The target is a SET domain-containing protein, or possibly one domain of it. Its binding site spans helices, strands and loops, mixing aromatic side chains with acidic and polar ones.

Target sequence: MILPILSVAPSPERGRGVFTTEDIATGTIVEISPVLVLDPEERAKVEQTILFDYIFEWGDDLKSACVALGYLSVYNHSYAANCIYEMDFEHELMQIRTVKPIKAGEELFINYNADPDDTKPIWFEAS

Starting binder, a minibinder of 81 residues: SVEEEKKKFEEKIREAAKELGASEEDYKNMKEIAEKFFEKYKNSDDLLEVKRKSFNLLKAMRRYLRYGGNIKIEEFMDFIQ

Folding the sequences together gives this model.
Amino acid sequence: MILPILSVAPSPERGRGVFTTEDIATGTIVEISPVLVLDPEERAKVEQTILFDYIFEWGDDLKSACVALGYLSVYNHSYAANCIYEMDFEHELMQIRTVKPIKAGEELFINYNADPDDTKPIWFEAS
Amino acid sequence: SVEEEKKKFEEKIREAAKELGASEEDYKNMKEIAEKFFEKYKNSDDLLEVKRKSFNLLKAMRRYLRYGGNIKIEEFMDFIQ
């Protein structure tokens, strides 16, 4: 599932990005798409190709990787992301959910450093 | 060890800078970000977390470089603070 208001378009200095043509409320699932899971041996091979920049780590120990389908690999990184990605290891799916309201014409960003353990509100030199 | 991961990462950013045509300034910033990232984790006993976060850091850097973007330290604050 990809909401029909999403489009892929040029993103200045970032190649392509995912944009919306309409306002999106916070907490909205905008995409649910399949992934192709690569075991550690296959992951090592694709890391020697352009796919290195587009795979996500996969699995409980994160030794596997996936090639994400749909628009999943097109979202650009921002430290001030307006979306998160969520993984379903059992059904081999990923989804994109908004975490801020998004205005028509804006780009959808994810934070590549998204980590459930990074929930502490320590915004100074925390480690 | 975290120090071994730092050395591996330093080689990976050197290779990425060469492959993707990083400017001298971009490469300098990549090295500074890497130094701060591994300083943050120097005493960590969770090596899997260090490996995972460094993988995502490298991905972000490579995506910026691949499309002519600049490596700016402020865009990576979520990795290094």

The binder meets the site with its third and fourth helices. Each trial makes replacements in the incumbent, the best design so far, and is compared with it. All structures and binding changes here are computed predictions, not measurements.

Are R52K and M77K together predicted to harm binding? Binder R52, in helix 3, rests on target L62 and forms a salt bridge with target D115, while M77, in helix 4, has no lasting contact. No, the pair is advantageous and gives the new incumbent. K52 keeps arginine's contacts, and K77 reaches target Y79. Laying lysine's long chain against that ring may help, but neither replacement is tested alone.

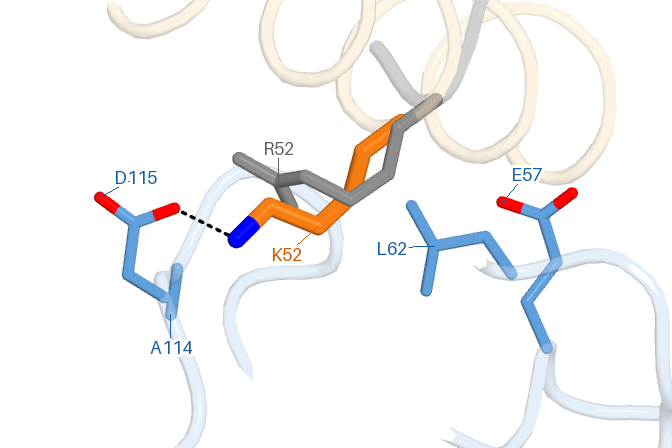
R52K, with the old side chain in gray, the new one in orange, and target E57, L62, A114 and D115 in blue. Throughout, dashed lines are the polar contacts of just the one model drawn; only those that persist from model to model count as bonds in the text.

Is the L48H, K59V, G69R variant a predicted improvement? Binder L48 touches target D61 and L62. K59, midway along helix 3, lies against target D53, Y54 and Y112 and hydrogen-bonds to the I55 backbone. Loop residue G69 bonds backbone to backbone with target E13. No, it is a large step backward. The variant cannot be placed reliably on the target. Valine lacks lysine's reach and charge, a plausible cause, though the other replacements may contribute.

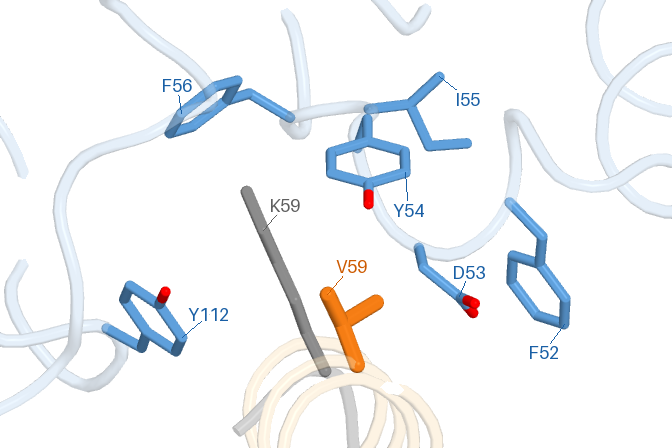
K59V beside target D53, Y54, I55 and Y112.

Do L48E, R66M and Y67V raise, lower or preserve predicted binding? Binder L48 rests on target D61 and L62, R66 touches target I50 and pairs with D53, and Y67 lies against target R14 and G15 while hydrogen-bonding to Y54. They lower it sharply, leaving no dependable binding arrangement. Glutamate near an aspartate, a missing positive charge and a missing aromatic ring could each be costly.

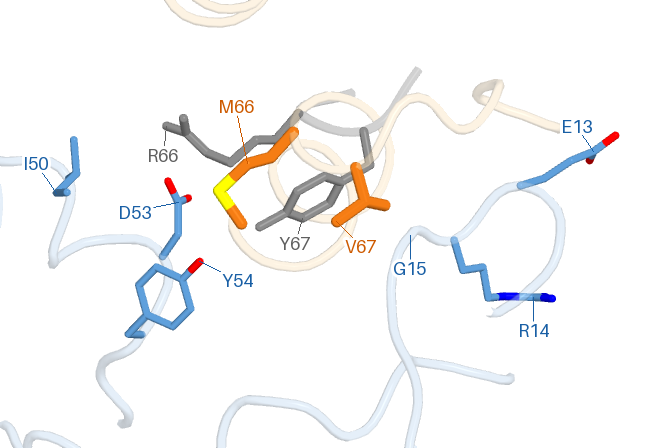
Y67V and R66M with target R14, G15, I50, D53 and Y54.

Is Y64I expected to be deleterious? Binder Y64, in helix 3, hydrogen-bonds to target R14 and touches both R14 and H77. No, it is neutral, and the incumbent stays. I64 contacts only R14, and binder G69 loses its bond to target E13. Nonpolar contact with the arginine apparently suffices here.

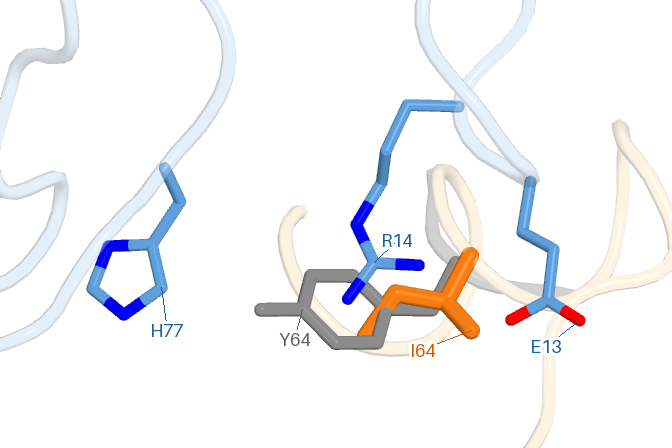
Y64I near target E13, R14 and H77.

Does the K52H, N56L, R63V variant improve on the incumbent's predicted binding? Binder K52 touches target L62 and pairs with D115, and N56 rests on target Y112 and bonds to its backbone. R63 lies against target D53 and Y54, hydrogen-bonding to N76, Y112 and the backbones of D53 and S73. No, it falls far behind, and its placement is uncertain. Leucine and valine cannot make side-chain hydrogen bonds, which may explain the loss.

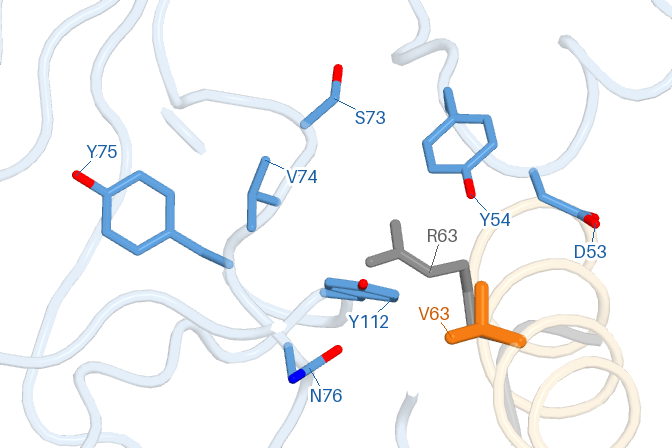
R63V among target D53, Y54, S73, N76 and Y112.

What does K52H alone do to predicted binding? The binder's lysine contacts target L62 and forms the salt bridge with D115. It raises binding, and this variant becomes the incumbent. H52 gives up the bridge, keeps L62, and both touches and hydrogen-bonds to target E57. A compact polar ring seems to suit this spot, so the previous failure probably comes from N56L, R63V or both.

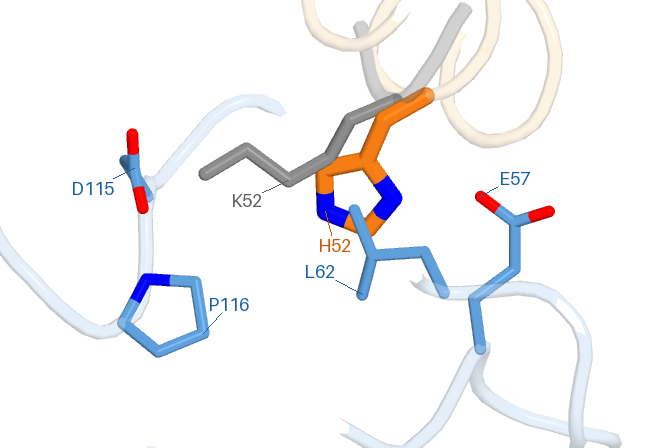
K52H with target E57, L62 and D115.

Are Y67L, D78V and F79Q predicted to hurt? Binder Y67 contacts target R14 and G15 and bonds to Y54. In helix 4, D78 touches target Y79 and hydrogen-bonds to N111 and, through backbone, to N113, while F79 nestles against target H77, Y112 and N113. Yes, they are deleterious. The binder shifts: L67 lacks the Y54 bond, V78 only grazes Y79, and Q79 has no stable partner. A few new contacts along helix 3 apparently fail to compensate.

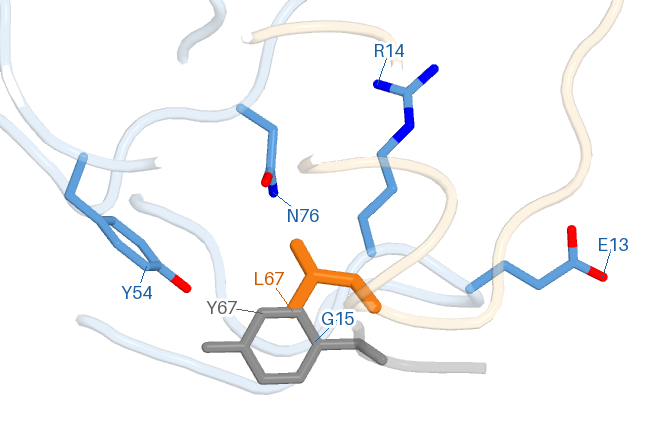
Y67L beside target R14, G15 and Y54.

Is the N56M, G69N, D78N variant expected to beat the incumbent? Binder N56 and G69 bond to the backbones of target Y112 and E13 respectively, and D78 engages target Y79, N111 and N113. No, it is a step backward. N78 keeps aspartate's bonds, but M56 merely touches target F56 and Y112, and N69 merely touches E13. Binder R63 and Y64 also lose bonds to target D53 and R14. Weakened hydrogen bonding is a likely cause.

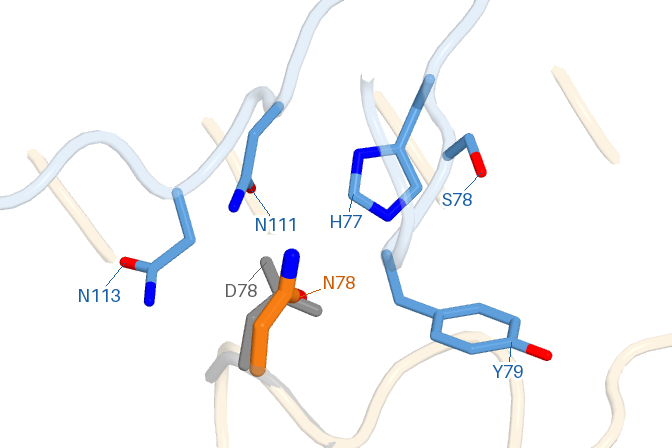
D78N with target Y79, N111 and N113.

Do R66H and Y67W raise, lower or preserve modelled binding? Late in helix 3, binder R66 meets target I50 and D53, and Y67 meets target R14, G15 and Y54. They lower it. H66 keeps I50 but loses the D53 salt bridge. W67 still covers R14 and G15, but bonds to the R14 backbone instead of Y54. Arginine's charge, tyrosine's hydroxyl or both may be missed.

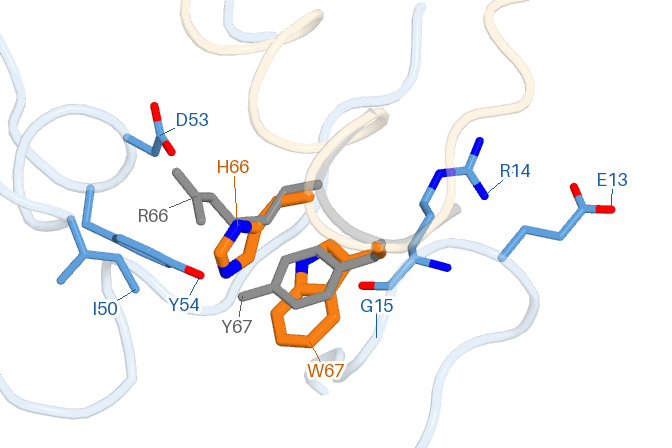
Y67W and R66H near target R14, G15, I50, D53 and Y54.

Are K53N, R66L and F79L deleterious to predicted binding? Binder K53 bonds to the target N113 backbone, R66 touches target I50 and bridges to D53, and F79 contacts target H77, Y112 and N113. Yes, binding suffers. N53 hardly reaches N113, L66 touches D53 without a charge to pair with it, and L79 sits against target Y79 and N113 instead. Binder D78 also loses its hydrogen bonds, so the damage may be spread across both helices.

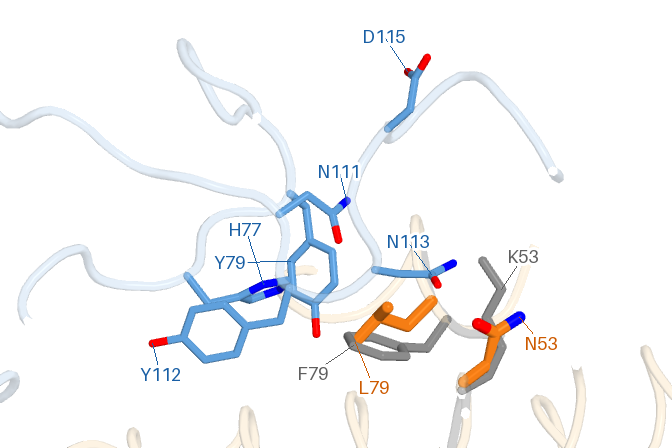
F79L and K53N with target H77, Y79, Y112 and N113.

Is the L48H, N56Q variant a predicted improvement? Binder L48 lies against target D61 and L62, and N56 touches target Y112 and bonds to its backbone. No, it is a step down. Q56 keeps that bond and adds bonds to target Y85 and the A114 backbone, while H48 only brushes D61. The loss of leucine's contacts may outweigh these gains, or the longer glutamine may fit poorly.

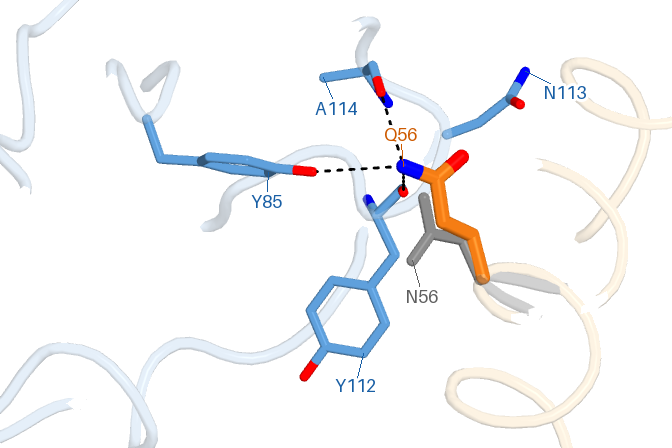
N56Q among target Y85, Y112, N113 and A114.

How does D78N alone affect predicted binding? The binder's aspartate touches target Y79 and bonds to N111 and N113. It preserves binding, and the incumbent is unchanged. N78 keeps these interactions and fits against N111 too, so the negative charge seems dispensable. This points to N56M or G69N as the trouble in the earlier combination.

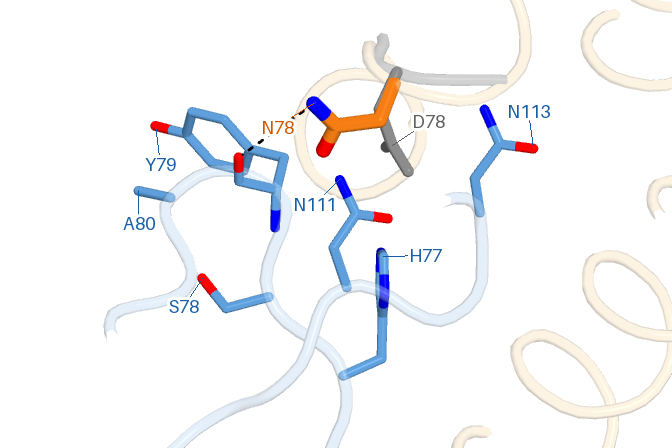
D78N beside target H77, Y79, N111 and N113.

Is K59H expected to harm binding? Binder K59 runs past target D53, Y54 and Y112 and bonds to the I55 backbone. Yes, it is deleterious. H59 still touches D53 and Y112, but loses Y54 and bonds to the D53 backbone instead. Binder A60 and F79 also lose contact with target H77. The short, mostly neutral ring probably cannot reach where lysine's amine does.

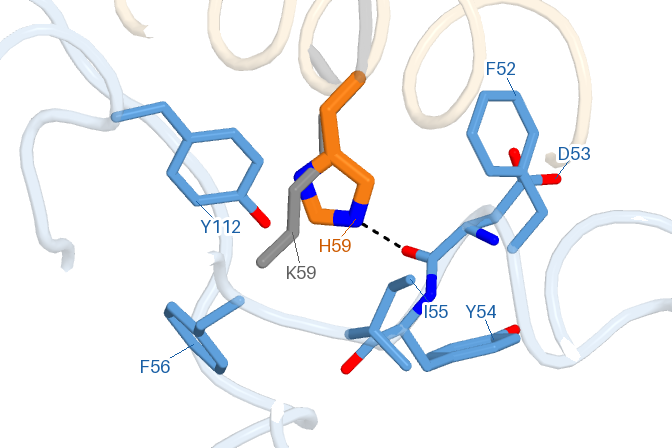
K59H with target D53, Y54, I55 and Y112.

Does the Y41N, Y64I, D78S variant improve predicted binding? Binder Y41, in helix 2, has no regular target contact, Y64 bonds to target R14, and D78 engages target Y79, N111 and N113. Yes, it is an improvement and becomes the incumbent. N41 likewise has no regular contact, I64 leans on R14, S78 keeps aspartate's interactions, and binder K53 settles against target N113. These contacts do not clearly explain the gain. Y64I was neutral alone in an earlier incumbent, and the other replacements are not isolated.

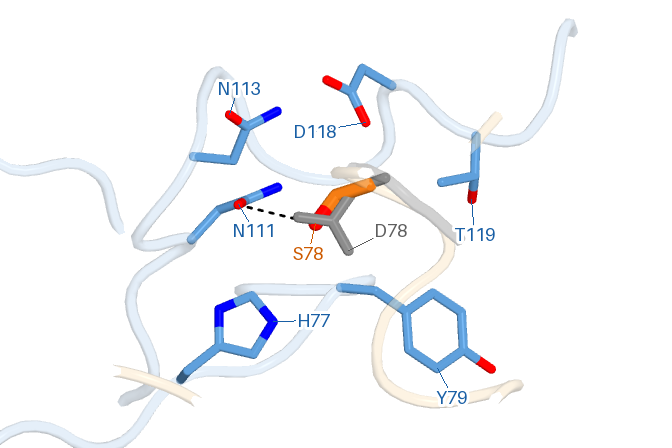
D78S near target Y79, N111 and N113.

Do K59E, R63Q and E75D raise, lower or preserve computed binding? Binder K59 and R63 both contact target D53, Y54 and Y112, while E75, in helix 4, bridges to target R14 and makes a backbone bond with H77. They lower it greatly, and no trustworthy complex emerges. Removing positive charges and adding a negative one beside D53 probably repels the target, and the shorter D75 may struggle to reach R14.

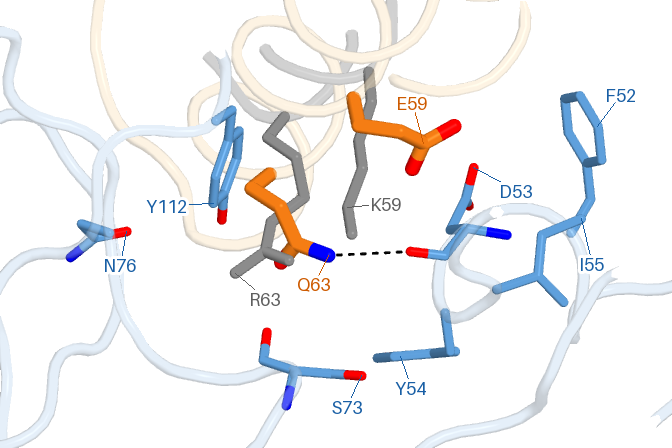
R63Q and K59E among target D53, Y54, I55, S73 and Y112.

Are L48A, R62I and E74Q predicted to be deleterious? Binder L48 contacts target D61 and L62, R62 lies against target F52 and forms a salt bridge with D53, and E74 skims target Y79. Yes, severely. A48 scarcely reaches L62, I62 touches F52 and D53 without the bridge, and Q74 behaves much like glutamate. Binder K59 also loses target Y54. The lost charge pair and leucine bulk are the likeliest causes.

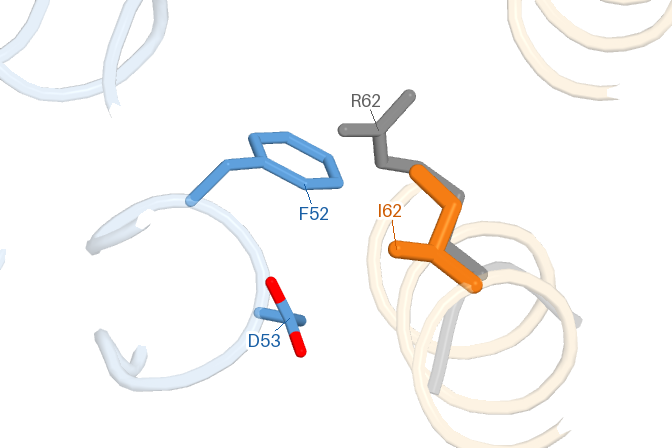
R62I against target F52 and D53.

Is K59R a predicted improvement over the incumbent? The binder's lysine contacts target D53, Y54 and Y112 and bonds to the I55 backbone. No, it is a step backward. R59 keeps the charge and the I55 bond but trades Y54 for target F56. Charge alone seems insufficient, and arginine's broad tip may fit less well between the tyrosines.

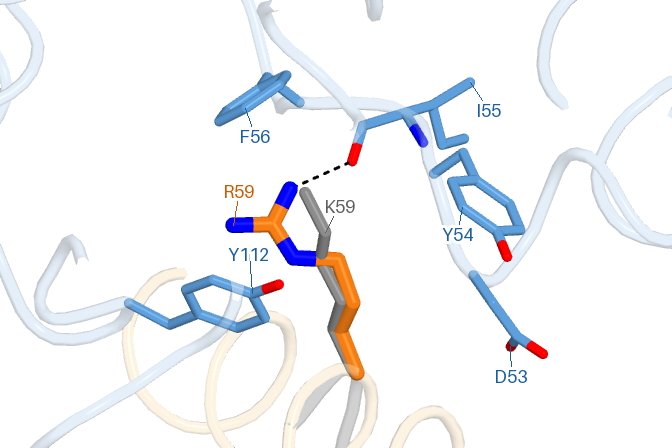
R59 replacing K59 beside target D53, Y54, I55, F56 and Y112.

Does K59Q raise, lower or preserve predicted binding? Binder K59 touches target D53 and both tyrosines, Y54 and Y112, while bonding to the I55 backbone. It lowers binding by a wide margin. Q59 bonds to the D53 and I55 backbones but loses both tyrosines, and binder F79 loses target H77. Hydrogen bonds apparently cannot substitute for a slender, positively charged chain against aromatic rings.

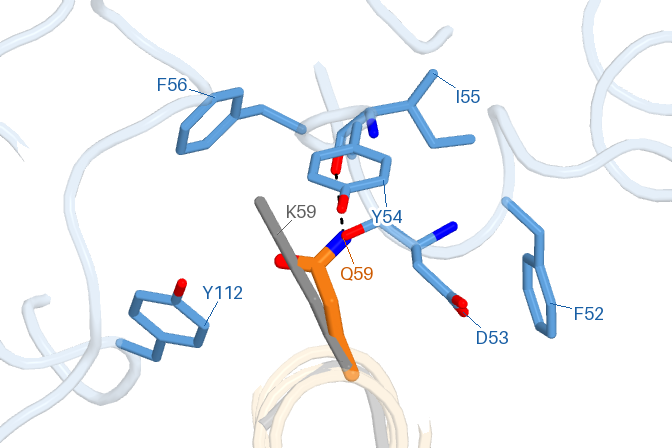
K59Q with target D53, Y54, I55 and Y112.

The best design overall carries Y41N, R52H, Y64I, M77K and D78S. Its predicted binding is far better than that of the start, and its interface is modelled with confidence.

Final sequence: SVEEEKKKFEEKIREAAKELGASEEDYKNMKEIAEKFFEKNKNSDDLLEVKHKSFNLLKAMRRILRYGGNIKIEEFKSFIQ

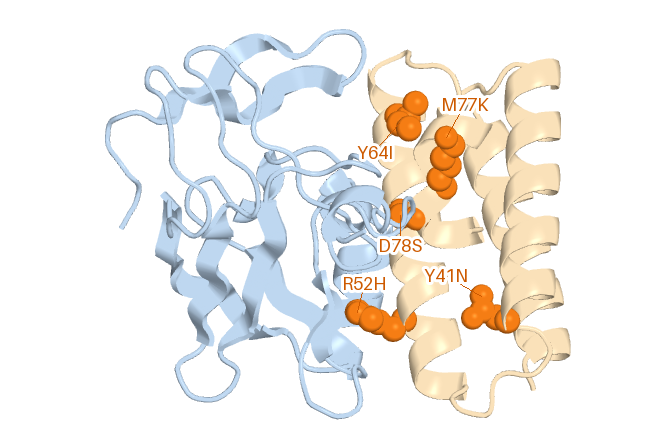
The whole final complex, with the target in pale blue, the binder in pale orange, and side chains that differ from the start as orange spheres.

The predictions favor, most clearly, lysine at binder position 59, against target D53, Y54 and Y112. Histidine, arginine and glutamine each lose Y54 and do worse. They also favor arginines at binder positions 62, 63 and 66 around target D53, tyrosine at 67 bonding to target Y54, leucine at 48 by target D61 and L62, asparagine at 56 by target Y112, and phenylalanine at 79 by target H77, Y112 and N113. The evidence for these comes only from grouped replacements, so it is less certain.

Binder position 52 does better with histidine bonding to target E57 than with lysine bridging to D115. Position 78 accepts small polar side chains that bond to target N111, position 64 accepts isoleucine or tyrosine against target R14, and lysine at 77 supplies a contact with target Y79. The predictions argue against stripping positive charge from around target D53, swapping the binder's hydrogen-bonding side chains at 56, 63 and 67 for nonpolar ones, and assuming that extra hydrogen bonds will make up for a poorer fit.